# Stepwise replacements in a nanobody against an Actinomycetes NIPSNAP family protein

Target, a NIPSNAP family protein from Actinomycetes: MFYEIRRENGFPGKGDDLARSMADQVIPVHEANGMTVLGSFRIPDEDAVVWIRRFTSVAEKVEILEAVHESAEWQGIEEAVAGVVKNSETTRLEALPGSALQ

Starting nanobody, numbered sequentially along the chain: QVQLQESGGGLVQAGGSLRLSCAASGRSLITHDNGWFRQAPGKEREFVAAIYWYFDITNYADSVKGRFTISRDNAKNTVYLQMNSLKPEDTAVYYCAADKGRGKTREYGYWGQGTQVTVSS

Co-folded model of the target and the binder:
């Protein structure tokens, strides 16, 4: 089991649009395809959103992301997402002892 | 419209390396999935590798895993295939492809003309 923090970097001035797209479209599509999303956050004063995901294995991560990629829901939002996301960064995380997220 | 052109093919000894490039024009590849396919004489075109634009995942045919690496440079609108530890069985015409983004996103709708890779023993 592992976690990821993923940072979505938006185009300049698109931070509010990015946050709305993430909250209303991107994250729900991922959850509908079986992803466990633990939280999502707007970074104040930046055009960026971070979200935290949990996977039981790398194999599960790949399966979920391929399902999102092939879903009709993703196909329907893909162009809008490309209009607000400039690039993304993903960092693998392990829970510290005593973390509320285990 | 996306226009794709491969380059970097040639003759190489077994165990050698080549880097194929796929330059795109007309539209940016940034929102397209990209793939590499190959076709040997008398055989059907087969999948080699894919890279997805939003998802940080890649996929490879079993026959090339650990030897080939697909990558993309969005600033240059170019997709690459780094081919290491080449074998005579890798001899083929290599095709770059991009999806159309219409309807079924799994279907590659844009194809280059191909570049020949020949691996001699």
């Amino acid at each position: 089991m592992f976690y990821e923090i993923r940072r979505e970097n938006g185009f300049p001035g698109k931070g509010d649009d990015l946050a709305r797209s993430m909250a209303d479209q991107v994250i729900p599509v991922h959850e509908a395809n079986g992803m466990t999303v633990l939280g999502s956050f707007r970074i104040p004063d930046e055009d960026a959103v971070v979200w935290i995901r949990r996977f039981t294995s790398v194999a599960e991560k790949v399966e979920i992301l391929e399902a999102v990629h092939e879903s009709a829901e993703w196909q329907g939002i893909e162009e809008a997402v490309a209009g607000v996301v400039k690039n993304s960064e993903t960092t693998r995380l392990e829970a510290l002892p005593g973390s509320a997220l285990q | 419209q996306v226009q794709l052109q491969e380059s970097g093919g040639g003759l190489v000894q077994a165990g050698g390396s080549l880097r194929l490039s796929c330059a795109a024009s007309g539209r940016s590849l940034i929102t397209h999935d990209n793939g590499w396919f190959r076709q040997a004489p008398g055989k059907e075109r087969e999948f080699v590798a894919a890279i997805y634009w939003y998802f940080d995942i890649t996929n490879y045919a079993d026959s090339v895993k650990g030897r080939f690496t697909i990558s993309r440079d969005n600033a240059k609108n170019t997709v690459y295939l780094q081919m290491n530890s080449l074998k005579p069985e890798d001899t083929a015409v290599y095709y770059c492809a991009a999806d159309k983004g219409r309807g079924k996103t799994r279907e590659y709708g844009y194809w280059g003309q191909g570049t020949q890779v020949t691996v001699s023993s």

All structures and binding effects here are model predictions, and experiments might show something different.

## Step 1: Y52R, F55V and G103F

In the nanobody's CDR2, Y52 rests on target H69, and F55 on target L65, V68, H69 and W74. G103 in CDR3 grazes target Q75. Together, the replacements are predicted to impair binding severely. No reliable pose emerges, though shrinking F55 plausibly removes hydrophobic contact.

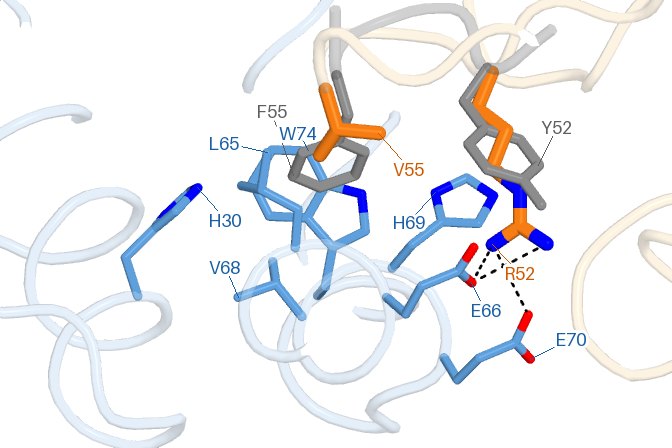
F55V and Y52R near target L65, V68, H69 and W74, with old side chains gray, new ones orange and target residues blue. Only one of the repeated predictions is pictured each time, with dashes for its possible hydrogen bonds; the description keeps to bonds found in a majority of the models.

## Step 2: D99R, G101P and T105P

In CDR3, D99 and G101 have no stable contacts, while T105 brushes target H69, E70 and Q75. This set is predicted to improve binding and becomes the current lead.

R99 forms a salt bridge with target E78, P101 lies against target E78 and A82, and P105 meets target Q75. Nanobody R102 also reaches target E79. Positive charge suits this acidic helix and prolines may stiffen the loop, but their separate contributions are unknown.

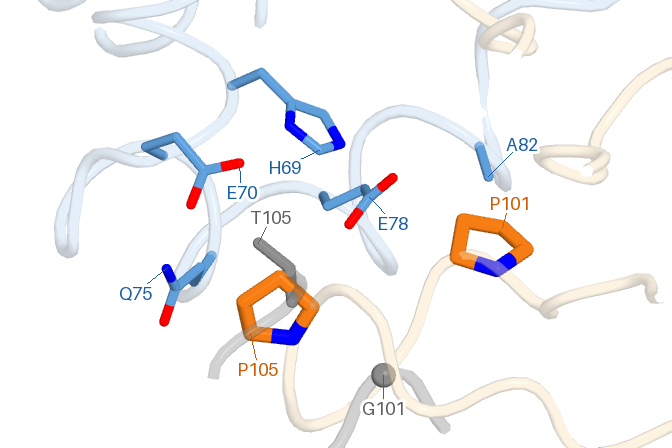
T105P and G101P near target Q75, E78 and A82.

## Step 3: I57W

I57 in CDR2 sits against target V62, L65 and E66. Tryptophan is predicted to impair binding. It loses V62, and nanobody D56 trades its salt bridge with target R53 for one with R6, suggesting that the bulky ring shifts the loop.

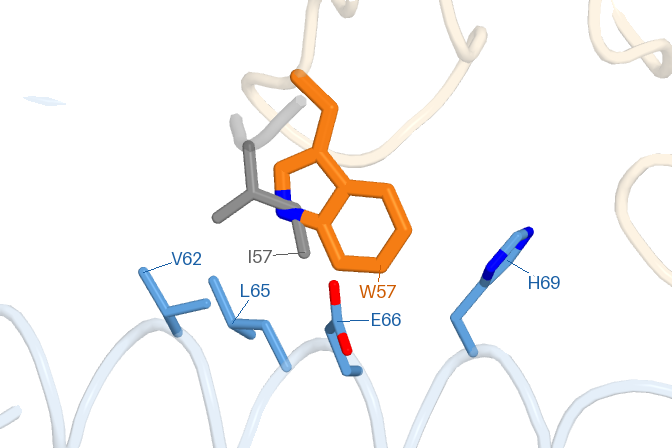
I57W near target V62, L65 and E66.

## Step 4: P101K, R102A and P105Y

P101 contacts target E78 and A82, R102 contacts E79, and P105 contacts Q75. The combination is predicted to impair binding. K101 keeps only A82, A102 hardly reaches E79, and Y105 finds no lasting partner. Losing the prolines may loosen CDR3.

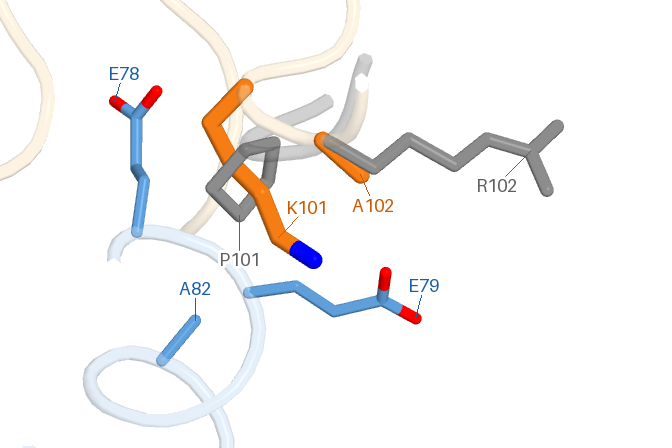
P101K and R102A near target E78, E79 and A82.

## Step 5: P105N

P105, which leans on target Q75, now changes alone. Asparagine is predicted to impair binding. It makes no stable contact, and nanobody R102 loses target E79, although R106 picks up Q75. Proline probably helps by shaping the loop.

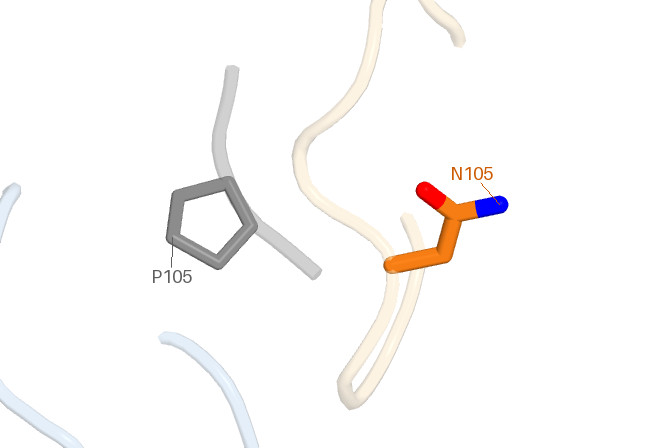
P105N, with the old nanobody laid onto the new pose and no target residue close enough to draw.

## Step 6: F55W, P101W and P105S

F55 covers target L65, V68, H69 and W74, while the prolines meet target Q75, E78 and A82. These replacements are predicted to impair binding greatly. The nanobody cannot be placed reliably, so crowding and a looser CDR3 remain only possible causes.

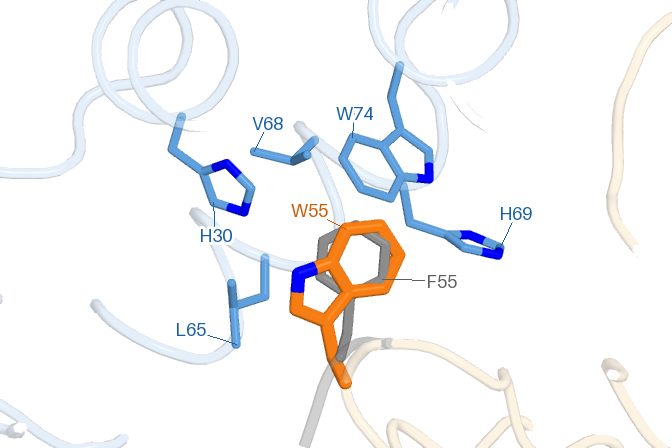
F55W near target L65, V68, H69 and W74.

## Step 7: F55Y and R106E

F55 occupies its largely hydrophobic patch, and R106 in CDR3 forms a salt bridge with target E70. The pair is predicted to impair binding sharply. Y55 keeps the same partners, but E106 has none. Charge repulsion from E70 is a likely cause, though the added hydroxyl may also cost something.

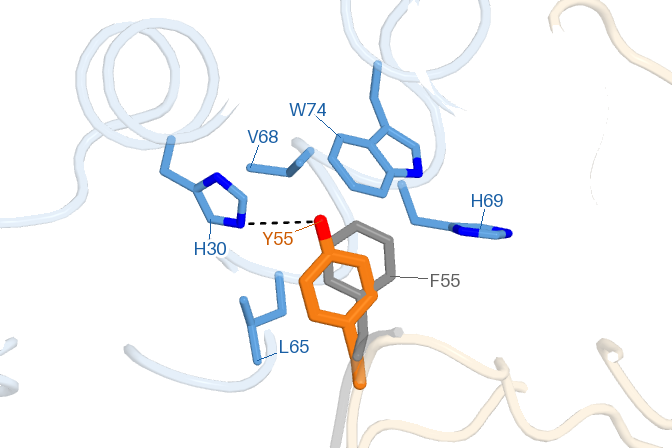
F55Y near target L65, V68, H69 and W74.

## Step 8: Y54D

Y54 in CDR2 nestles among target R6, E8, V26, W74, V81 and V85, hydrogen bonding to E8 and, through its backbone, to R6. Aspartate alone is predicted to impair binding drastically, and no dependable pose remains. A short acid probably cannot fill this mostly nonpolar pocket and would be repelled by E8.

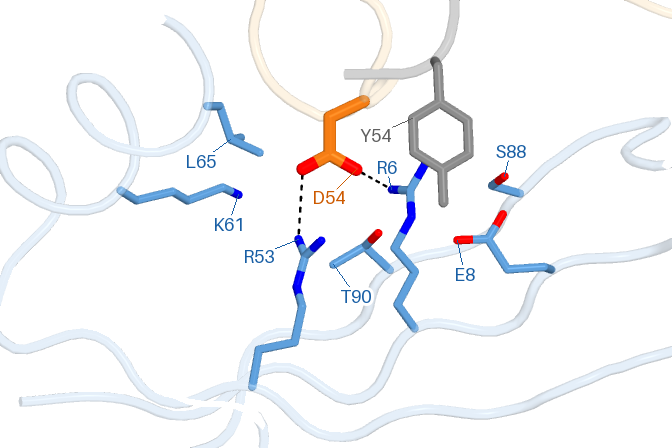
Y54D near target R6, E8 and S88.

## Step 9: Y54W

Y54, held in that pocket and bonded to target E8, gives way to a larger aromatic. This is predicted to impair binding, though less than aspartate. W54 keeps the backbone bond to target R6, reaches M22 and hydrogen bonds to H30, but loses the bond to E8. Tyrosine's size and hydroxyl seem the better match.

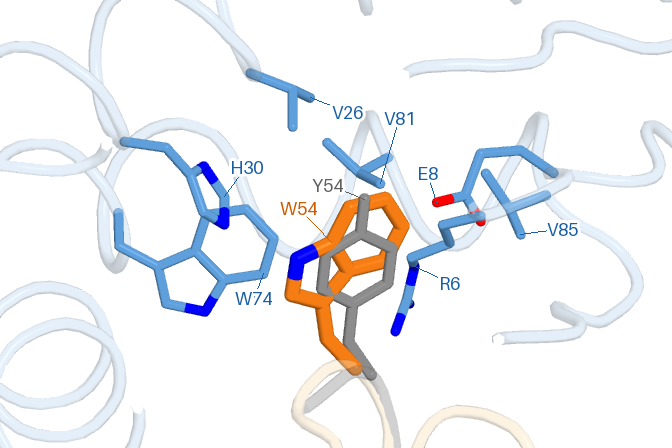
Y54W near target R6, E8, H30 and W74.

## Step 10: Y52V

Y52 rests against target H69. Valine is predicted to impair binding. It still touches H69, but nanobody W53 loses its hydrogen bond to target E78, and D56 its salt bridge to target R53. Even with a new bridge from nanobody R106 to target E66, CDR2 may miss the ring's support.

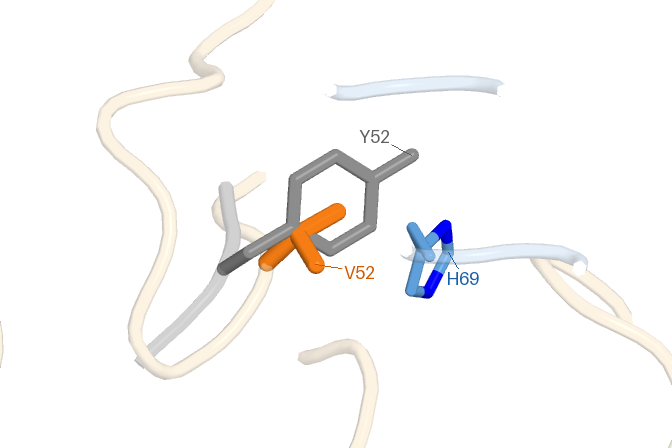
Y52V beside target H69.

## Step 11: D33M and Y54S

D33 in CDR1 lies near the like charge of target E78, and Y54 fills its pocket. Replacing both is predicted to impair binding heavily, leaving no trustworthy pose. The emptied pocket probably outweighs any relief from repulsion, but D33M is not tested alone.

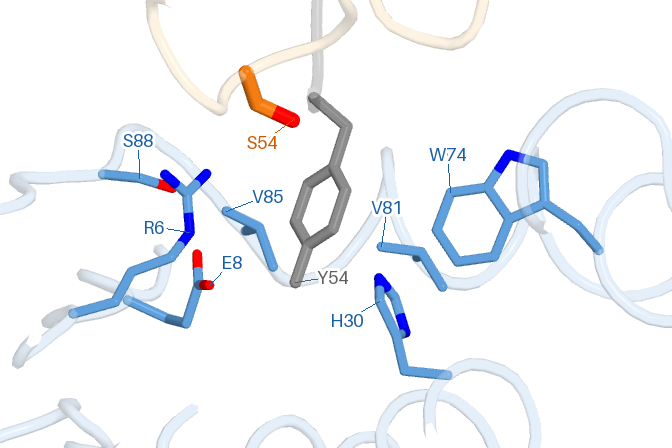
Y54S near target R6, E8, W74 and V81.

## Step 12: R102G

R102 in CDR3 lies against target E79. Glycine is predicted to improve binding, and this design becomes the current lead. The backbone of G102 now hydrogen bonds to target E78. Glycine's flexibility may let the loop adopt a shape that offers more than the arginine did.

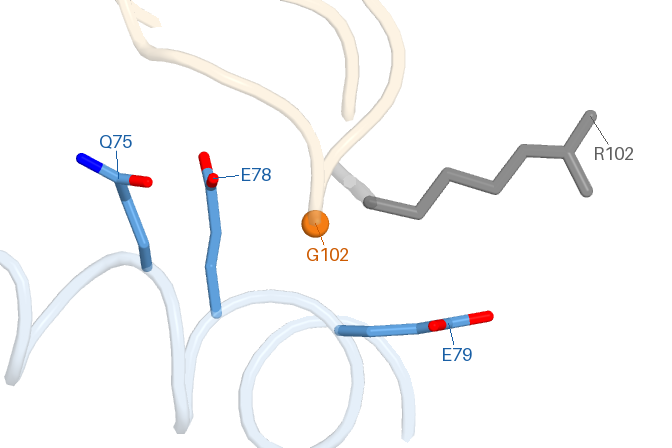
R102G near target Q75, E78 and E79.

## Step 13: Y54R and I57V

Y54 is seated by target E8, V26 and W74, and I57 contacts target V62, L65 and E66. The two replacements are predicted to impair binding severely, with no credible pose. Arginine could in principle pair with E8, but likely suits the nonpolar walls poorly. Valine's share is unknown.

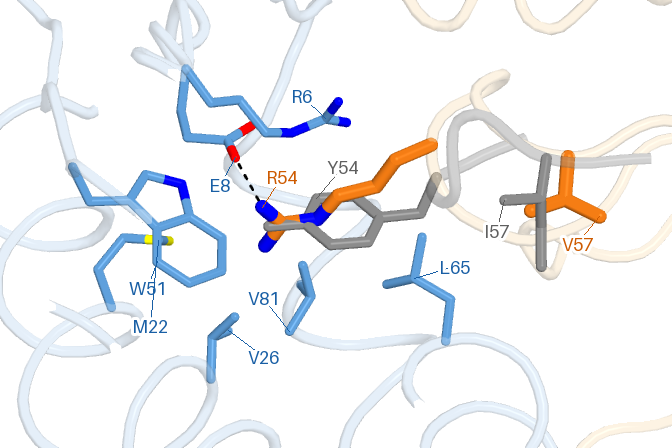
Y54R and I57V near target R6, E8, V26 and L65.

## Step 14: I30S and G103R

I30 in CDR1 only skims target K86, and G103 skims target Q75 and E78. The pair is predicted to improve binding and is carried into the current lead. S30 has no stable contact and R103 remains peripheral, so contacts do not explain the gain. Added positive charge near the acidic helix is one possibility.

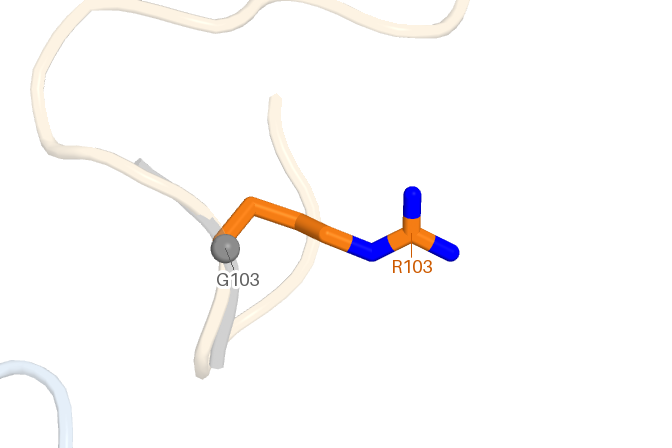
G103R, with no target residue close enough to draw.

## Step 15: F55L, D56L and P101Q

F55 covers its patch, and P101 meets target E78 and A82. D56 in CDR2 bridges to target R53 and K61, close to the like-charged E4. This trio is predicted to impair binding greatly. L55 loses target L65, L56 has no stable partner, and Q101 loses A82. Nanobody D33 also loses its hydrogen bond to target H69, so the cost may be spread widely.

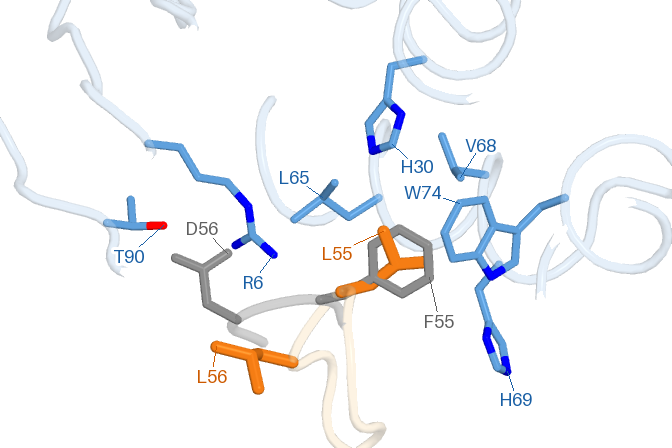
F55L and D56L near target R6, L65, H69 and W74.

## Step 16: W53P, D56E and R106Q

Nanobody W53 in CDR2 lies along target E78, V81 and A82 and hydrogen bonds to E78. D56 bridges to target R53 and K61, and R106 to target E70. The set is predicted to impair binding sharply.

P53 makes no lasting contact, E56 turns to target R6 and T90, and Q106 holds E70 by only a hydrogen bond. Losing the broad tryptophan ring is a plausible cause, though not an isolated one.

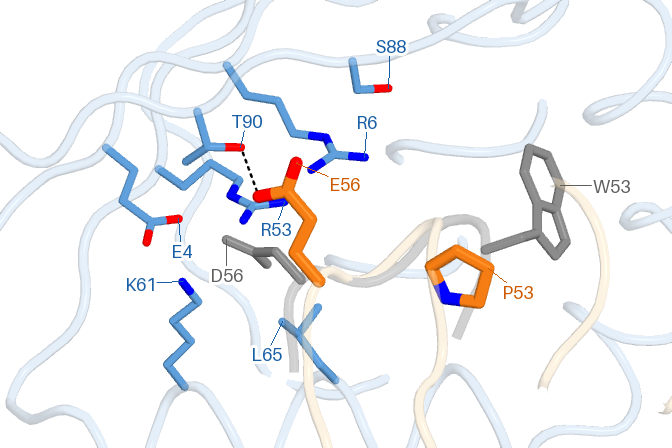
D56E and W53P near target R6, R53, K61 and T90.

## Step 17: D56Y, R99N and P101L

D56 pairs with target R53 and K61, R99 pairs with target E78, and P101 touches E78 and A82. Changing all three is predicted to impair binding heavily. Y56 bonds to the backbone of target S88, N99 scarcely reaches E78, and L101 trades A82 for E79. These contacts seem a poor substitute for the salt bridges.

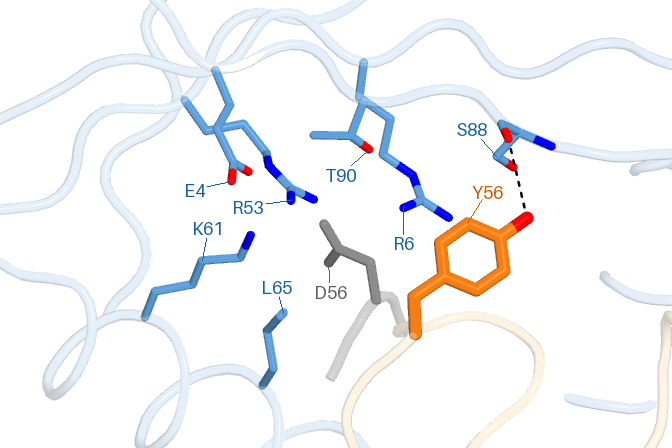
D56Y near target R53, K61 and S88.

## Step 18: P101R

P101 sits against target E78 and A82. Arginine alone is predicted to impair binding greatly. Yet R101 keeps both partners and adds a salt bridge to target E79, while nanobody Y52 and N59 gain hydrogen bonds to target E66 and T31 loses A82. The contacts explain little, which suggests that proline matters for backbone shape.

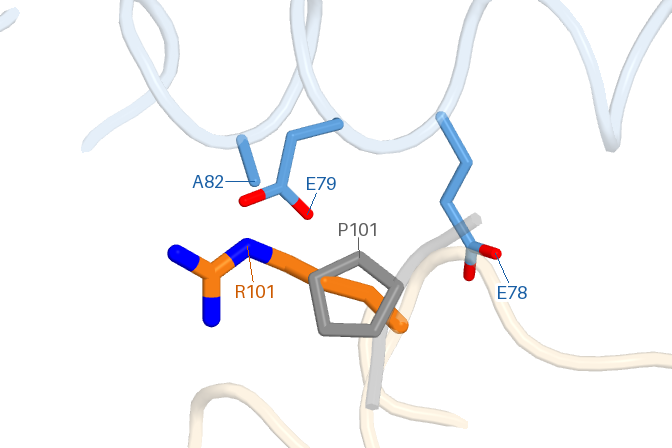
P101R near target E78, E79 and A82.

## Step 19: I57L

I57 contacts target V62, L65 and E66. Leucine is predicted to leave binding about the same, and the current lead keeps isoleucine. L57 holds the same partners, although nanobody D56 loses its bridge to target R53. A similarly sized aliphatic side chain apparently serves here.

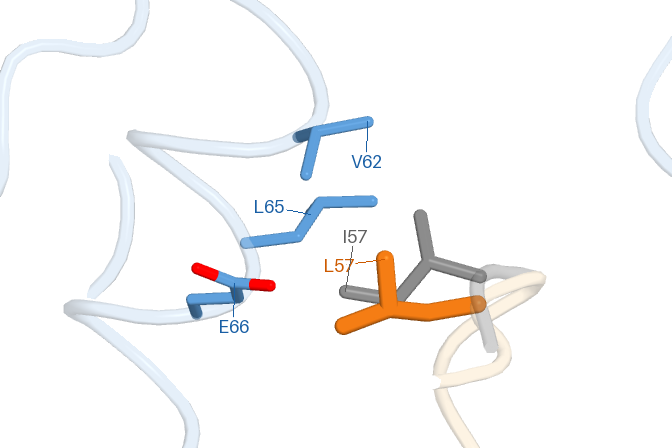
I57L near target V62, L65 and E66.

## The resulting design

The best design carries I30S, D99R, G101P, R102G, G103R and T105P. It is predicted to improve binding greatly over the start, and its interface is modelled with confidence.

Final sequence: QVQLQESGGGLVQAGGSLRLSCAASGRSLSTHDNGWFRQAPGKEREFVAAIYWYFDITNYADSVKGRFTISRDNAKNTVYLQMNSLKPEDTAVYYCAARKPGRKPREYGYWGQGTQVTVSS

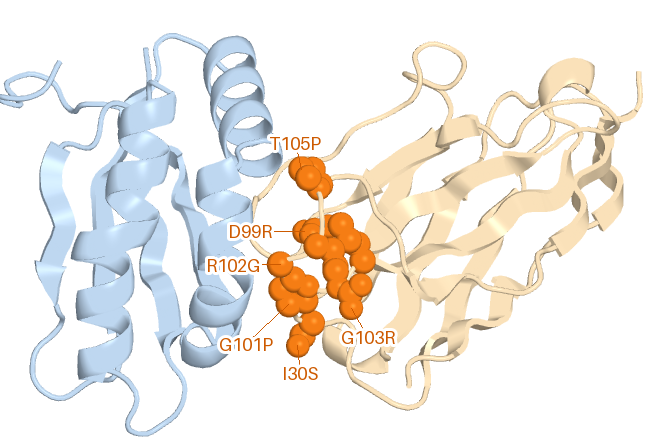
The final complex, with the target pale blue, the nanobody pale orange and side chains that differ from the start as orange spheres.

## What this target wants from a binder

The predictions favor an aromatic CDR2. The clearest preference is tyrosine at 54, filling the pocket by target V26, W74 and V81 and bonding to E8. Y52 rests on target H69, with a medium aliphatic residue at 57 against V62 and L65. W53, F55 and D56, which pairs with target R53 and K61, also look worth keeping, although they were changed only in combinations. In CDR1, T31 meets target A82 and D33 bonds to H69.

In CDR3, the predictions favor arginines at 99 and 106, opposite target E78 and E70. They also favor prolines at 101 and 105, the latter now resting on E70, and glycine at 102 for its backbone bond to E78.

They argue against small or charged residues at 54, tryptophan at 54 or 57, valine at 52 and, probably, an acid at 106. Giving up either proline is also disfavored, even for an extra salt bridge.